Scientist: The surface this binder covers is mostly helical and hydrophobic, with loops and some polar residues alongside. It belongs to DNA replication complex GINS protein PSF3 from Cantharellales, and the binder is a 66-residue minibinder that meets it with two helices.

Target: MDNDYWSIEGIYAQSQKIDCTFLTDVPNLGHLDGGDEPNIAAQTKMQLPFWLAGPLIINGHADPWVPQPFRLRVQKALNAEPKSVKLSQLVGTGGSWYNFGSQCSDLWSIISPDEPFSHELAEVLQKAFRSRMVELVDQAQNFGTGSGGDAAGNEFREGLESTERELFLLVQKSAQQAKQWAESTEKR

Starting binder: MSREEIRRRILRKWIKLLRQMIKAMEESPSSEDRPERAAQLEILRELADVMKELLEEEERESRRNQ

Predicted structure:
């Protein structure tokens, strides 16, 4: 976890991307999308790692588009049936939909403070987390009881993004330890 | 918390994140030493400096308006 936590290849591969249109010429960053051009020309549209896009946007070098995982269609799907949305598919392998969404809410609160998007996204993140956590805990506590998963439970677990997967494993491990303790006390 | 305090907290988060990425790039071994890496690091350092200056100006304005 320690020294390899910030490997540069891992950071780029796991970074969420955001579509931006450049407002100014920007030197020496053209290679980020795999091209050979060292500079980025104004009006170029490009996907940028979000950790780099934020500073560029805040400083007036780029103009962002709302990332696809947080567009209105996804928000409506989460409002209607939060447990059926496959968050993992929206952010890709290893991605955190909640962390990325929180960063987007922060960014829009700075660049568009009078628009409702930042607040609305924060509410969607919170409501989705609470609703999905109930199902997550239920499934994690029952996982590995020898019955195997059903199709609906498997689809929910496959749709968990990275934060939810970490919590699932934590709850599962906690439930297993409690069972082992209870079995130990029964032998007394 | 005021909008200005929230904005300053968010700016501090971005500055910290950007500095963490710069440090990771400086400490990561590369299969080759490429001149574009040095130029990219310089641009990222300039971005971090500009972000810090923006934060300091907003802190100064906050004190003046109180």
């Amino acid at each position: 976890m320690d020294n390899d936590y910030w490997s540069i290849e891992g950071i780029y591969a796991q970074s969420q991307k955001i579509d931006c249109t450049f407002l100014t010429d920007v030197p020496n960053l053209g290679h980020l999308d795999g091209g050979d051009e060292p500079n980025i020309a104004a009006q170029t549209k490009m996907q940028l790692p979000f950790w780099l896009a934020g500073p560029l946007i805040i400083n007036g070098h780029a103009d962002p588009w709302v990332p696809q995982p947080f567009r209105l269609r996804v928000q409506k799907a989460l409002n209607a049936e939060p447990k059926s949305v496959k968050l993992s598919q929206l952010v890709g392998t290893g991605g955190s939909w909640y962390n990325f969404g929180s960063q987007c809410s922060d960014l829009w609160s700075i660049i568009s403070p009078d628009e409702p998007f930042s607040h609305e996204l924060a509410e969607v993140l919170q409501k989705a987390f609470r609703s999905r956590m109930v199902e997550l805990v239920d499934q994690a506590q029952n996982f590995g009881t020898g019955s195997g998963g059903d199709a609906a439970g498997n689809e929910f677990r496959e749709g968990l993004e990275s934060t939810e997967r970490e919590l699932f494993l934590l709850v599962q491990k906690s439930a297993q330890q409690a069972k082992q303790w209870a079995e130990s006390t029964e032998k007394r | 918390m005021s909008r200005e305090e929230i904005r300053r907290r968010i700016l501090r988060k971005w500055i910290k994140l950007l500095r963490q990425m710069i440090k990771a790039m400086e400490e990561s071994p590369s299969s080759e030493d490429r001149p574009e890496r040095a130029a990219q690091l310089e641009i990222l350092r300039e971005l971090a400096d500009v972000m810090k200056e923006l934060l300091e100006e907003e802190e100064r304005e906050s004190r003046r308006n109180q």

How do they fit together?

Colleague: Every structure and binding outcome here is a computer prediction, not a measurement. The binder's first helix runs from target I110 and D106, past W51, to I8 and W6. Its second helix returns over the target loop holding N28, L29 and H31. Both helices meet target P55 and I58.

Scientist: What happens with the binder swaps L11->W/E36->D/V50->A/M51->L?

Colleague: L11 rests against target I58, E36 against H31, and M51 against P55 and I58, while V50 grazes N59. The variant is predicted to bind far worse than the start. It has no reliable placement on the target, and no single swap can be blamed.

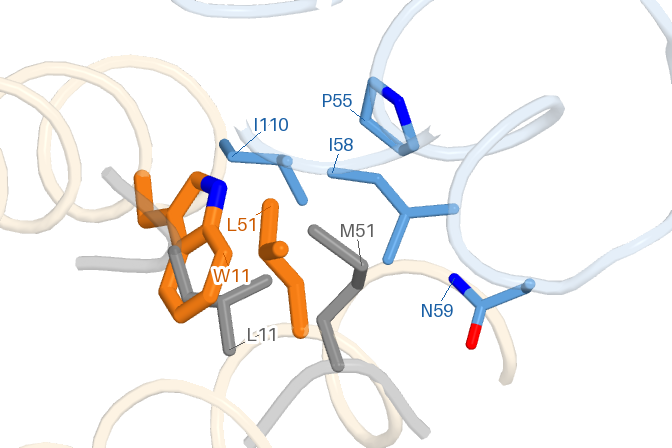
Binder swaps M51->L and L11->W near target P55, I58 and I110, with old side chains gray, new ones orange and target residues blue. The close-ups each come from a single predicted structure, whose polar contacts are dashed; the text counts only contacts that most of the models share.

Scientist: And R3->H/M21->I/Q40->N/I43->Y?

Colleague: R3 forms a salt bridge with target D114, M21 touches I11 and W51, I43 touches L29, and Q40 skims that same target loop. This one comes out behind the start in the prediction, with its position uncertain. Losing the salt bridge or crowding the loop could contribute.

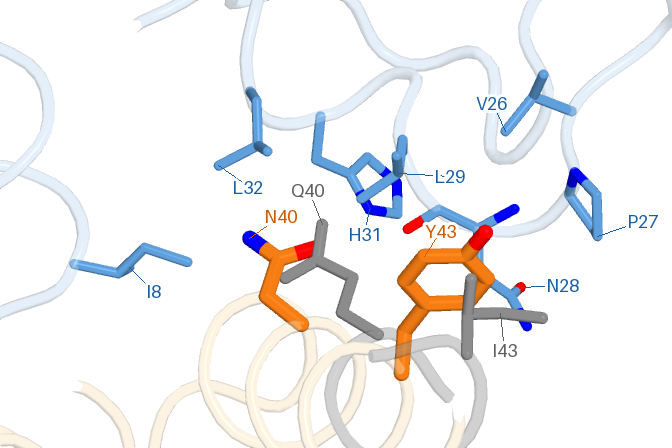
Binder swaps I43->Y and Q40->N beside target N28, L29 and H31.

Scientist: How about W14->F/L17->M/A24->F/Q40->H?

Colleague: W14 spans target F50, W51, G54, P55 and I58. L17 meets target W51, A24 meets W6, and Q40 brushes the loop. Predicted binding is far worse than for the start. No dependable arrangement emerges, perhaps because so much of the first helix's contact face changes shape.

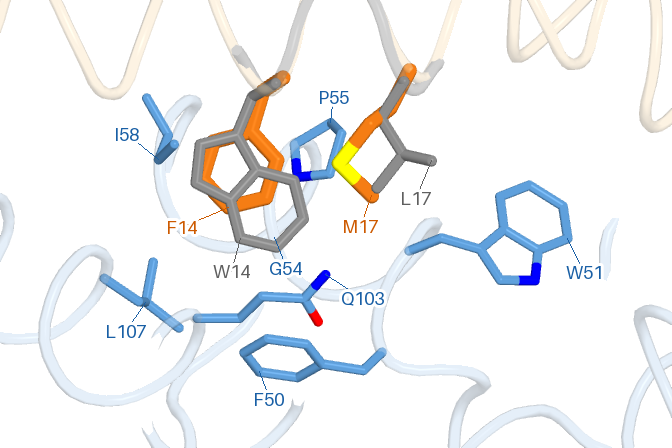
Binder swaps W14->F and L17->M, overlaid on the earlier pose, near target F50, W51 and P55.

Scientist: What does Q40->E do alone?

Colleague: The glutamine lightly touches target N28, L29 and H31. Replacing it puts the variant far behind the start in the prediction, without a trustworthy pose. Glutamate is about the same size, so its charge is probably what these surroundings tolerate poorly.

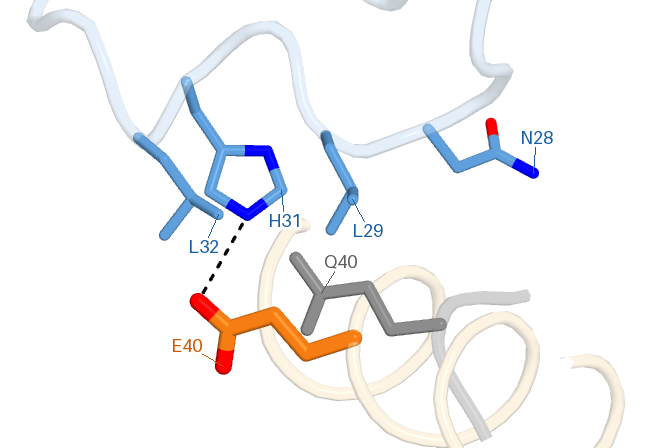
Binder swap Q40->E beside target N28, L29, H31 and L32.

Scientist: What about L17->Y/E36->F/I43->V/L54->W?

Colleague: L17, E36 and I43 contact target W51, H31 and L29 respectively, and L54 just reaches I58. The variant is predicted to bind much worse than the start. The bulky new rings may be hard to accommodate, but their contacts are unresolved.

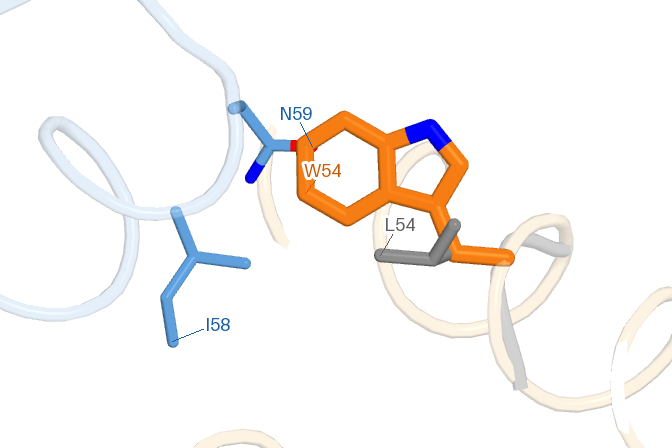
Binder swap L54->W, overlaid on the earlier pose, near target I58 and N59.

Scientist: And S28->M, in the binder's loop?

Colleague: S28 lies against target I8. Methionine comes out behind the starting serine in the prediction. Its placement is unclear, though a small polar residue may suit this connecting loop better than a long greasy one.

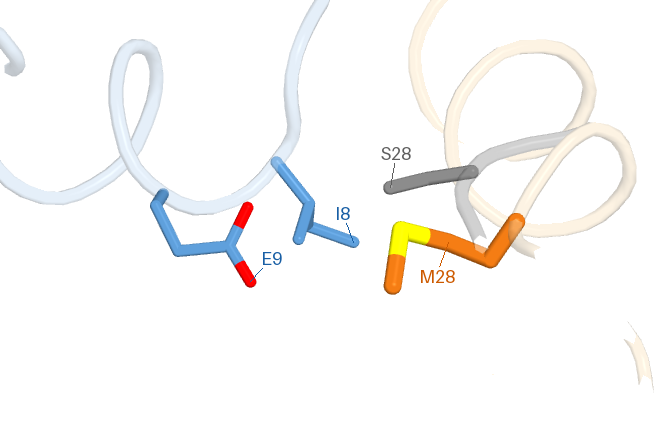
Binder swap S28->M, overlaid on the earlier pose, near target I8 and E9.

Scientist: What if a charge is reversed, with E36->R?

Colleague: E36, on the second helix, leans on target H31. The variant is predicted to bind far worse than the start and finds no settled position. Arginine's positive charge or extra length could be responsible.

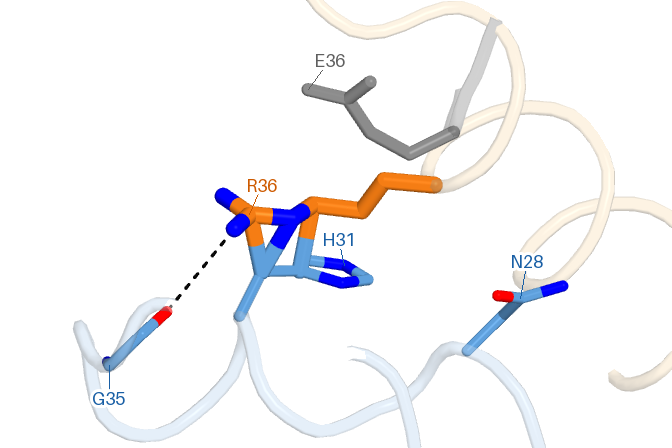
Binder swap E36->R near target N28, H31 and G35.

Scientist: How does L11->V/M25->I/L47->A/L54->K fare?

Colleague: L11 contacts target I58, M25 contacts I8, L47 covers P55 and L56, and L54 grazes I58. It falls far behind the start in the prediction. There is no reliable structure to inspect, but trimming several hydrophobic side chains plausibly leaves gaps in the interface.

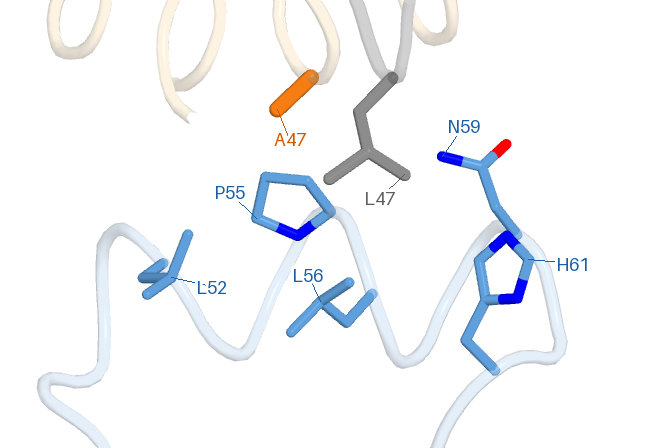
Binder swap L47->A near target L52, P55 and L56.

Scientist: And I10->Q?

Colleague: I10, on the first helix, sits against target D106 and I110. With glutamine, the design is predicted to bind much worse than the start. The new contacts are uncertain, but a polar amide is probably a poor partner for the hydrocarbon side chain of target I110.

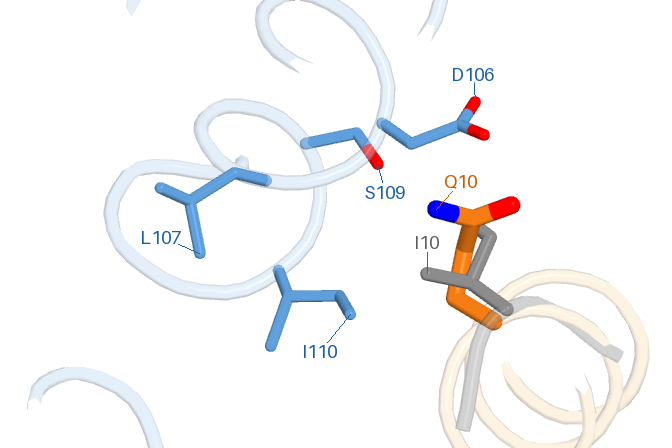
Binder swap I10->Q, overlaid on the earlier pose, near target D106, L107 and I110.

Scientist: What about D33->P/I43->A/L44->F/V50->Q?

Colleague: D33, in the binder's loop, has no consistent target contact. I43 touches target L29, L44 only brushes W51 and L52, and V50 grazes N59. This variant comes out ahead in the prediction and becomes the best design so far, so all four swaps carry forward.

A43 still touches target L29, F44 nestles against L29 and L52, and Q50 hydrogen-bonds to H61. Binder L47 also gains contact with target N59, while P33 still has no regular partner. The phenyl ring may fill hydrophobic space that leucine hardly reaches, and proline may stiffen the binder's loop, but the credit belongs to the group.

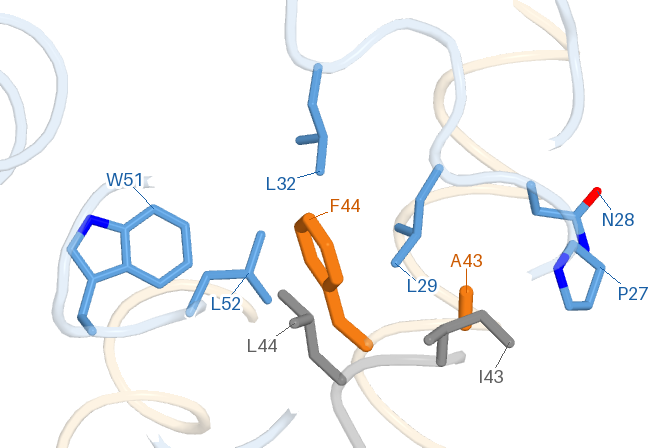
Binder swaps I43->A and L44->F near target L29, W51 and L52.

Scientist: On that design, what does M51->V do?

Colleague: M51 lies across target P55 and I58. The variant is predicted to bind far worse, and its docking is uncertain. Valine is shorter and branches close to the backbone, so it may both fall short of that surface and weaken the helix.

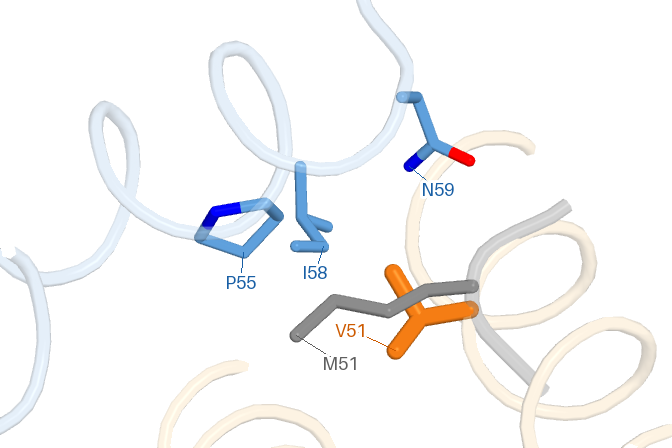
Binder swap M51->V near target P55, I58 and N59.

Scientist: And Q40->E in this setting?

Colleague: Here Q40 makes glancing contact with target N28, L29, H31 and L32. The swap comes out far ahead in the prediction and joins the best design so far. E40 now presses against target L29, and binder Q50 gains contact with target N59.

The same swap is strongly disfavored in the starting design, so its effect depends on the four intervening changes. Perhaps the reshaped neighbors at binder positions 43 and 44 let glutamate settle differently. The contacts don't explain why the charge itself would help.

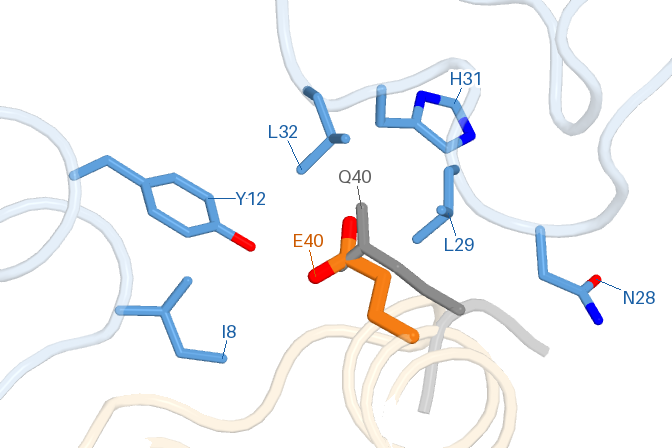
Binder swap Q40->E near target Y12, L29, H31 and L32.

Scientist: How does E36->R fare with E40 present?

Colleague: E36 still rests on target H31, and the variant is predicted to bind far worse than the best design so far. Yet R36 keeps that contact and hydrogen-bonds to the backbone of H31, while binder R3 gains contact with target P113. Those additions don't account for the result. Arginine is disfavored in both settings, which suggests that its charge or size costs more than a hydrogen bond repays.

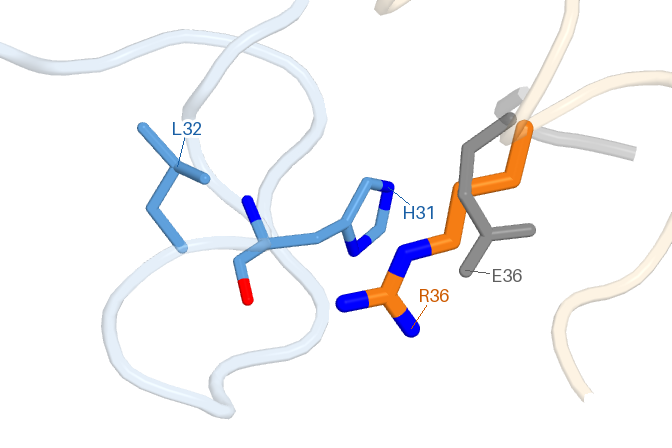
Binder swap E36->R beside target H31 and L32.

Scientist: What about W14->F by itself?

Colleague: The tryptophan covers target F50, W51, G54, P55 and I58. Phenylalanine leaves the variant far behind in the prediction, with no convincing placement. Apparently a hydrophobic aromatic ring is not enough here, and tryptophan's shape or ring nitrogen may matter.

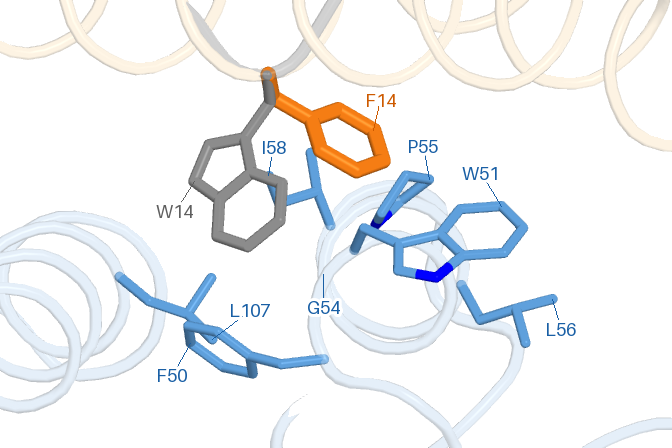
Binder swap W14->F, overlaid on the earlier pose, near target F50, W51, G54 and I58.

Scientist: And L11->M/P29->N/R37->M/A39->Y?

Colleague: L11 meets target I58, R37 meets I8 and A39 meets N28, while P29 in the binder's loop has no lasting contact. This combination is predicted to bind much worse than the best design so far. Its pose is unresolved, so a looser binder loop or crowding by tyrosine are only possibilities.

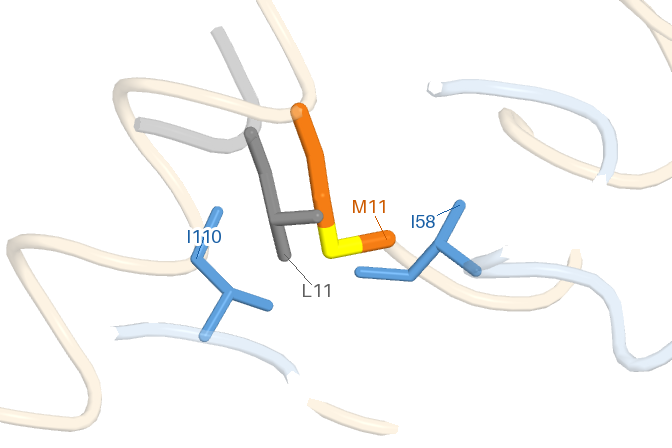
Binder swap L11->M near target I58 and I110.

Scientist: What happens with M25->A?

Colleague: In the best design so far, M25 reaches target I8 and W51. Alanine comes out behind in the prediction. It keeps the contact with I8 but loses W51. Binder F44 picks up target I8, while E40 loses target L29 and Q50 loses N59. Methionine's length may therefore help to seat both helices.

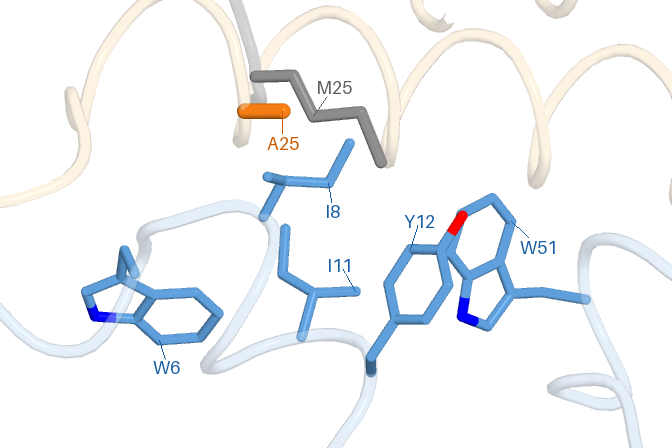
Binder swap M25->A near target I8, I11 and W51.

Scientist: How about F44->H?

Colleague: F44 sits among target L29, W51 and L52. With histidine there, the design is predicted to bind far worse. H44 hydrogen-bonds to target Y12 and retains W51, but gives up both leucines. Binder W14 also loses target W51 and E40 loses L29, although R3 gains P113. The polar bond seems a poor trade for filling this hydrophobic hollow.

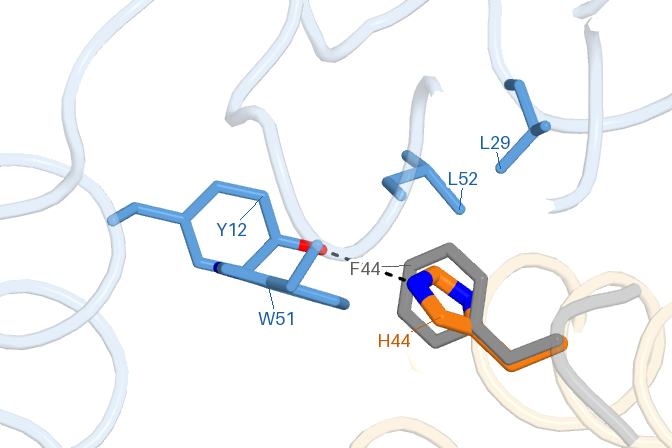
Binder swap F44->H among target Y12, L29, W51 and L52.

Scientist: And W14->H?

Colleague: W14 again starts against target F50, W51, G54, P55 and I58. This variant is predicted to bind better, and the swap is kept. H14 touches target F50, G54 and I58, letting go of W51 and P55. Binder R7 loses its hydrogen bond to the backbone of target I110, and Q50 loses target N59.

These losses don't explain the gain. Histidine and tryptophan both have a ring NH that phenylalanine lacks, so some ring polarity may suit this spot, though no hydrogen bond from H14 is evident.

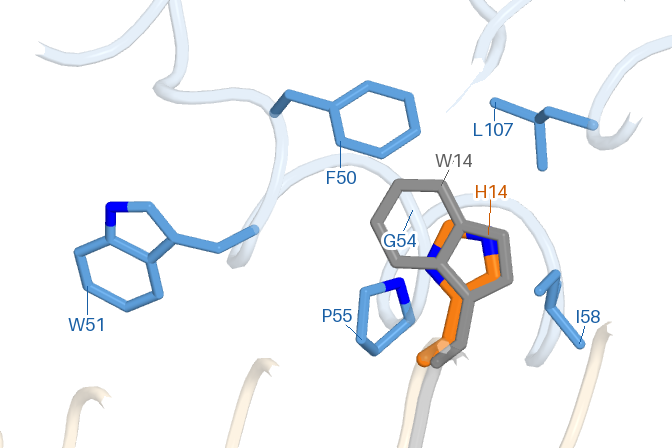
Binder swap W14->H near target F50, G54 and I58.

Scientist: Which design is best overall?

Colleague: The one carrying W14->H/D33->P/Q40->E/I43->A/L44->F/V50->Q. It is predicted to bind far better than the start, with a confidently modelled interface.

Final binder: MSREEIRRRILRKHIKLLRQMIKAMEESPSSEPRPERAAELEAFRELADQMKELLEEEERESRRNQ

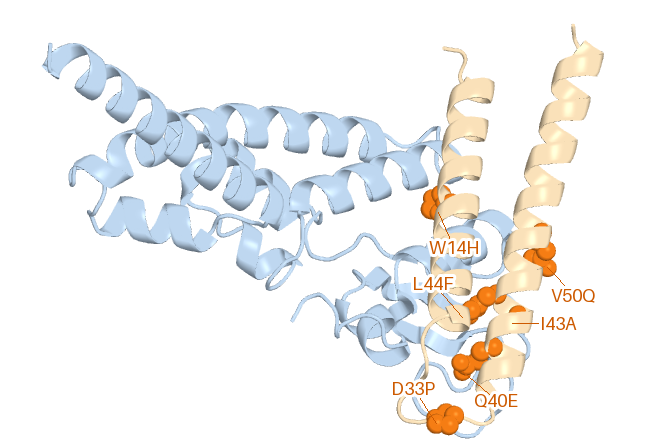
The whole final complex, with the target pale blue, the binder pale orange and side chains that differ from the start as orange spheres.

Scientist: So what does this target want from a binder?

Colleague: The predictions favor hydrophobic side chains with enough reach to cover its nonpolar surface. Single swaps support binder I10 against target I110, M25 against I8 and W51, F44 among L29, W51 and L52, and M51 against P55 and I58. Binder L11, L17, L18, M21 and L47 complete that face, though none is tested alone.

At binder position 14, the predictions prefer histidine to tryptophan, and tryptophan to phenylalanine. Beside the target's L29 and H31 loop, they favor keeping glutamate at 36 and adding it at 40, the latter only once the group P33, A43, F44 and Q50 is present. Polar links round out the modelled interface: binder K13 forms a salt bridge with target D106, Q50 hydrogen-bonds to H61, and S28 hydrogen-bonds to the backbone of W6.

In the binder, the predictions argue against glutamine at 10, histidine at 44, shortening the methionines at 25 and 51, methionine at 28 and arginine at 36. They favor preserving the hydrophobic fit over gaining a hydrogen bond at its expense.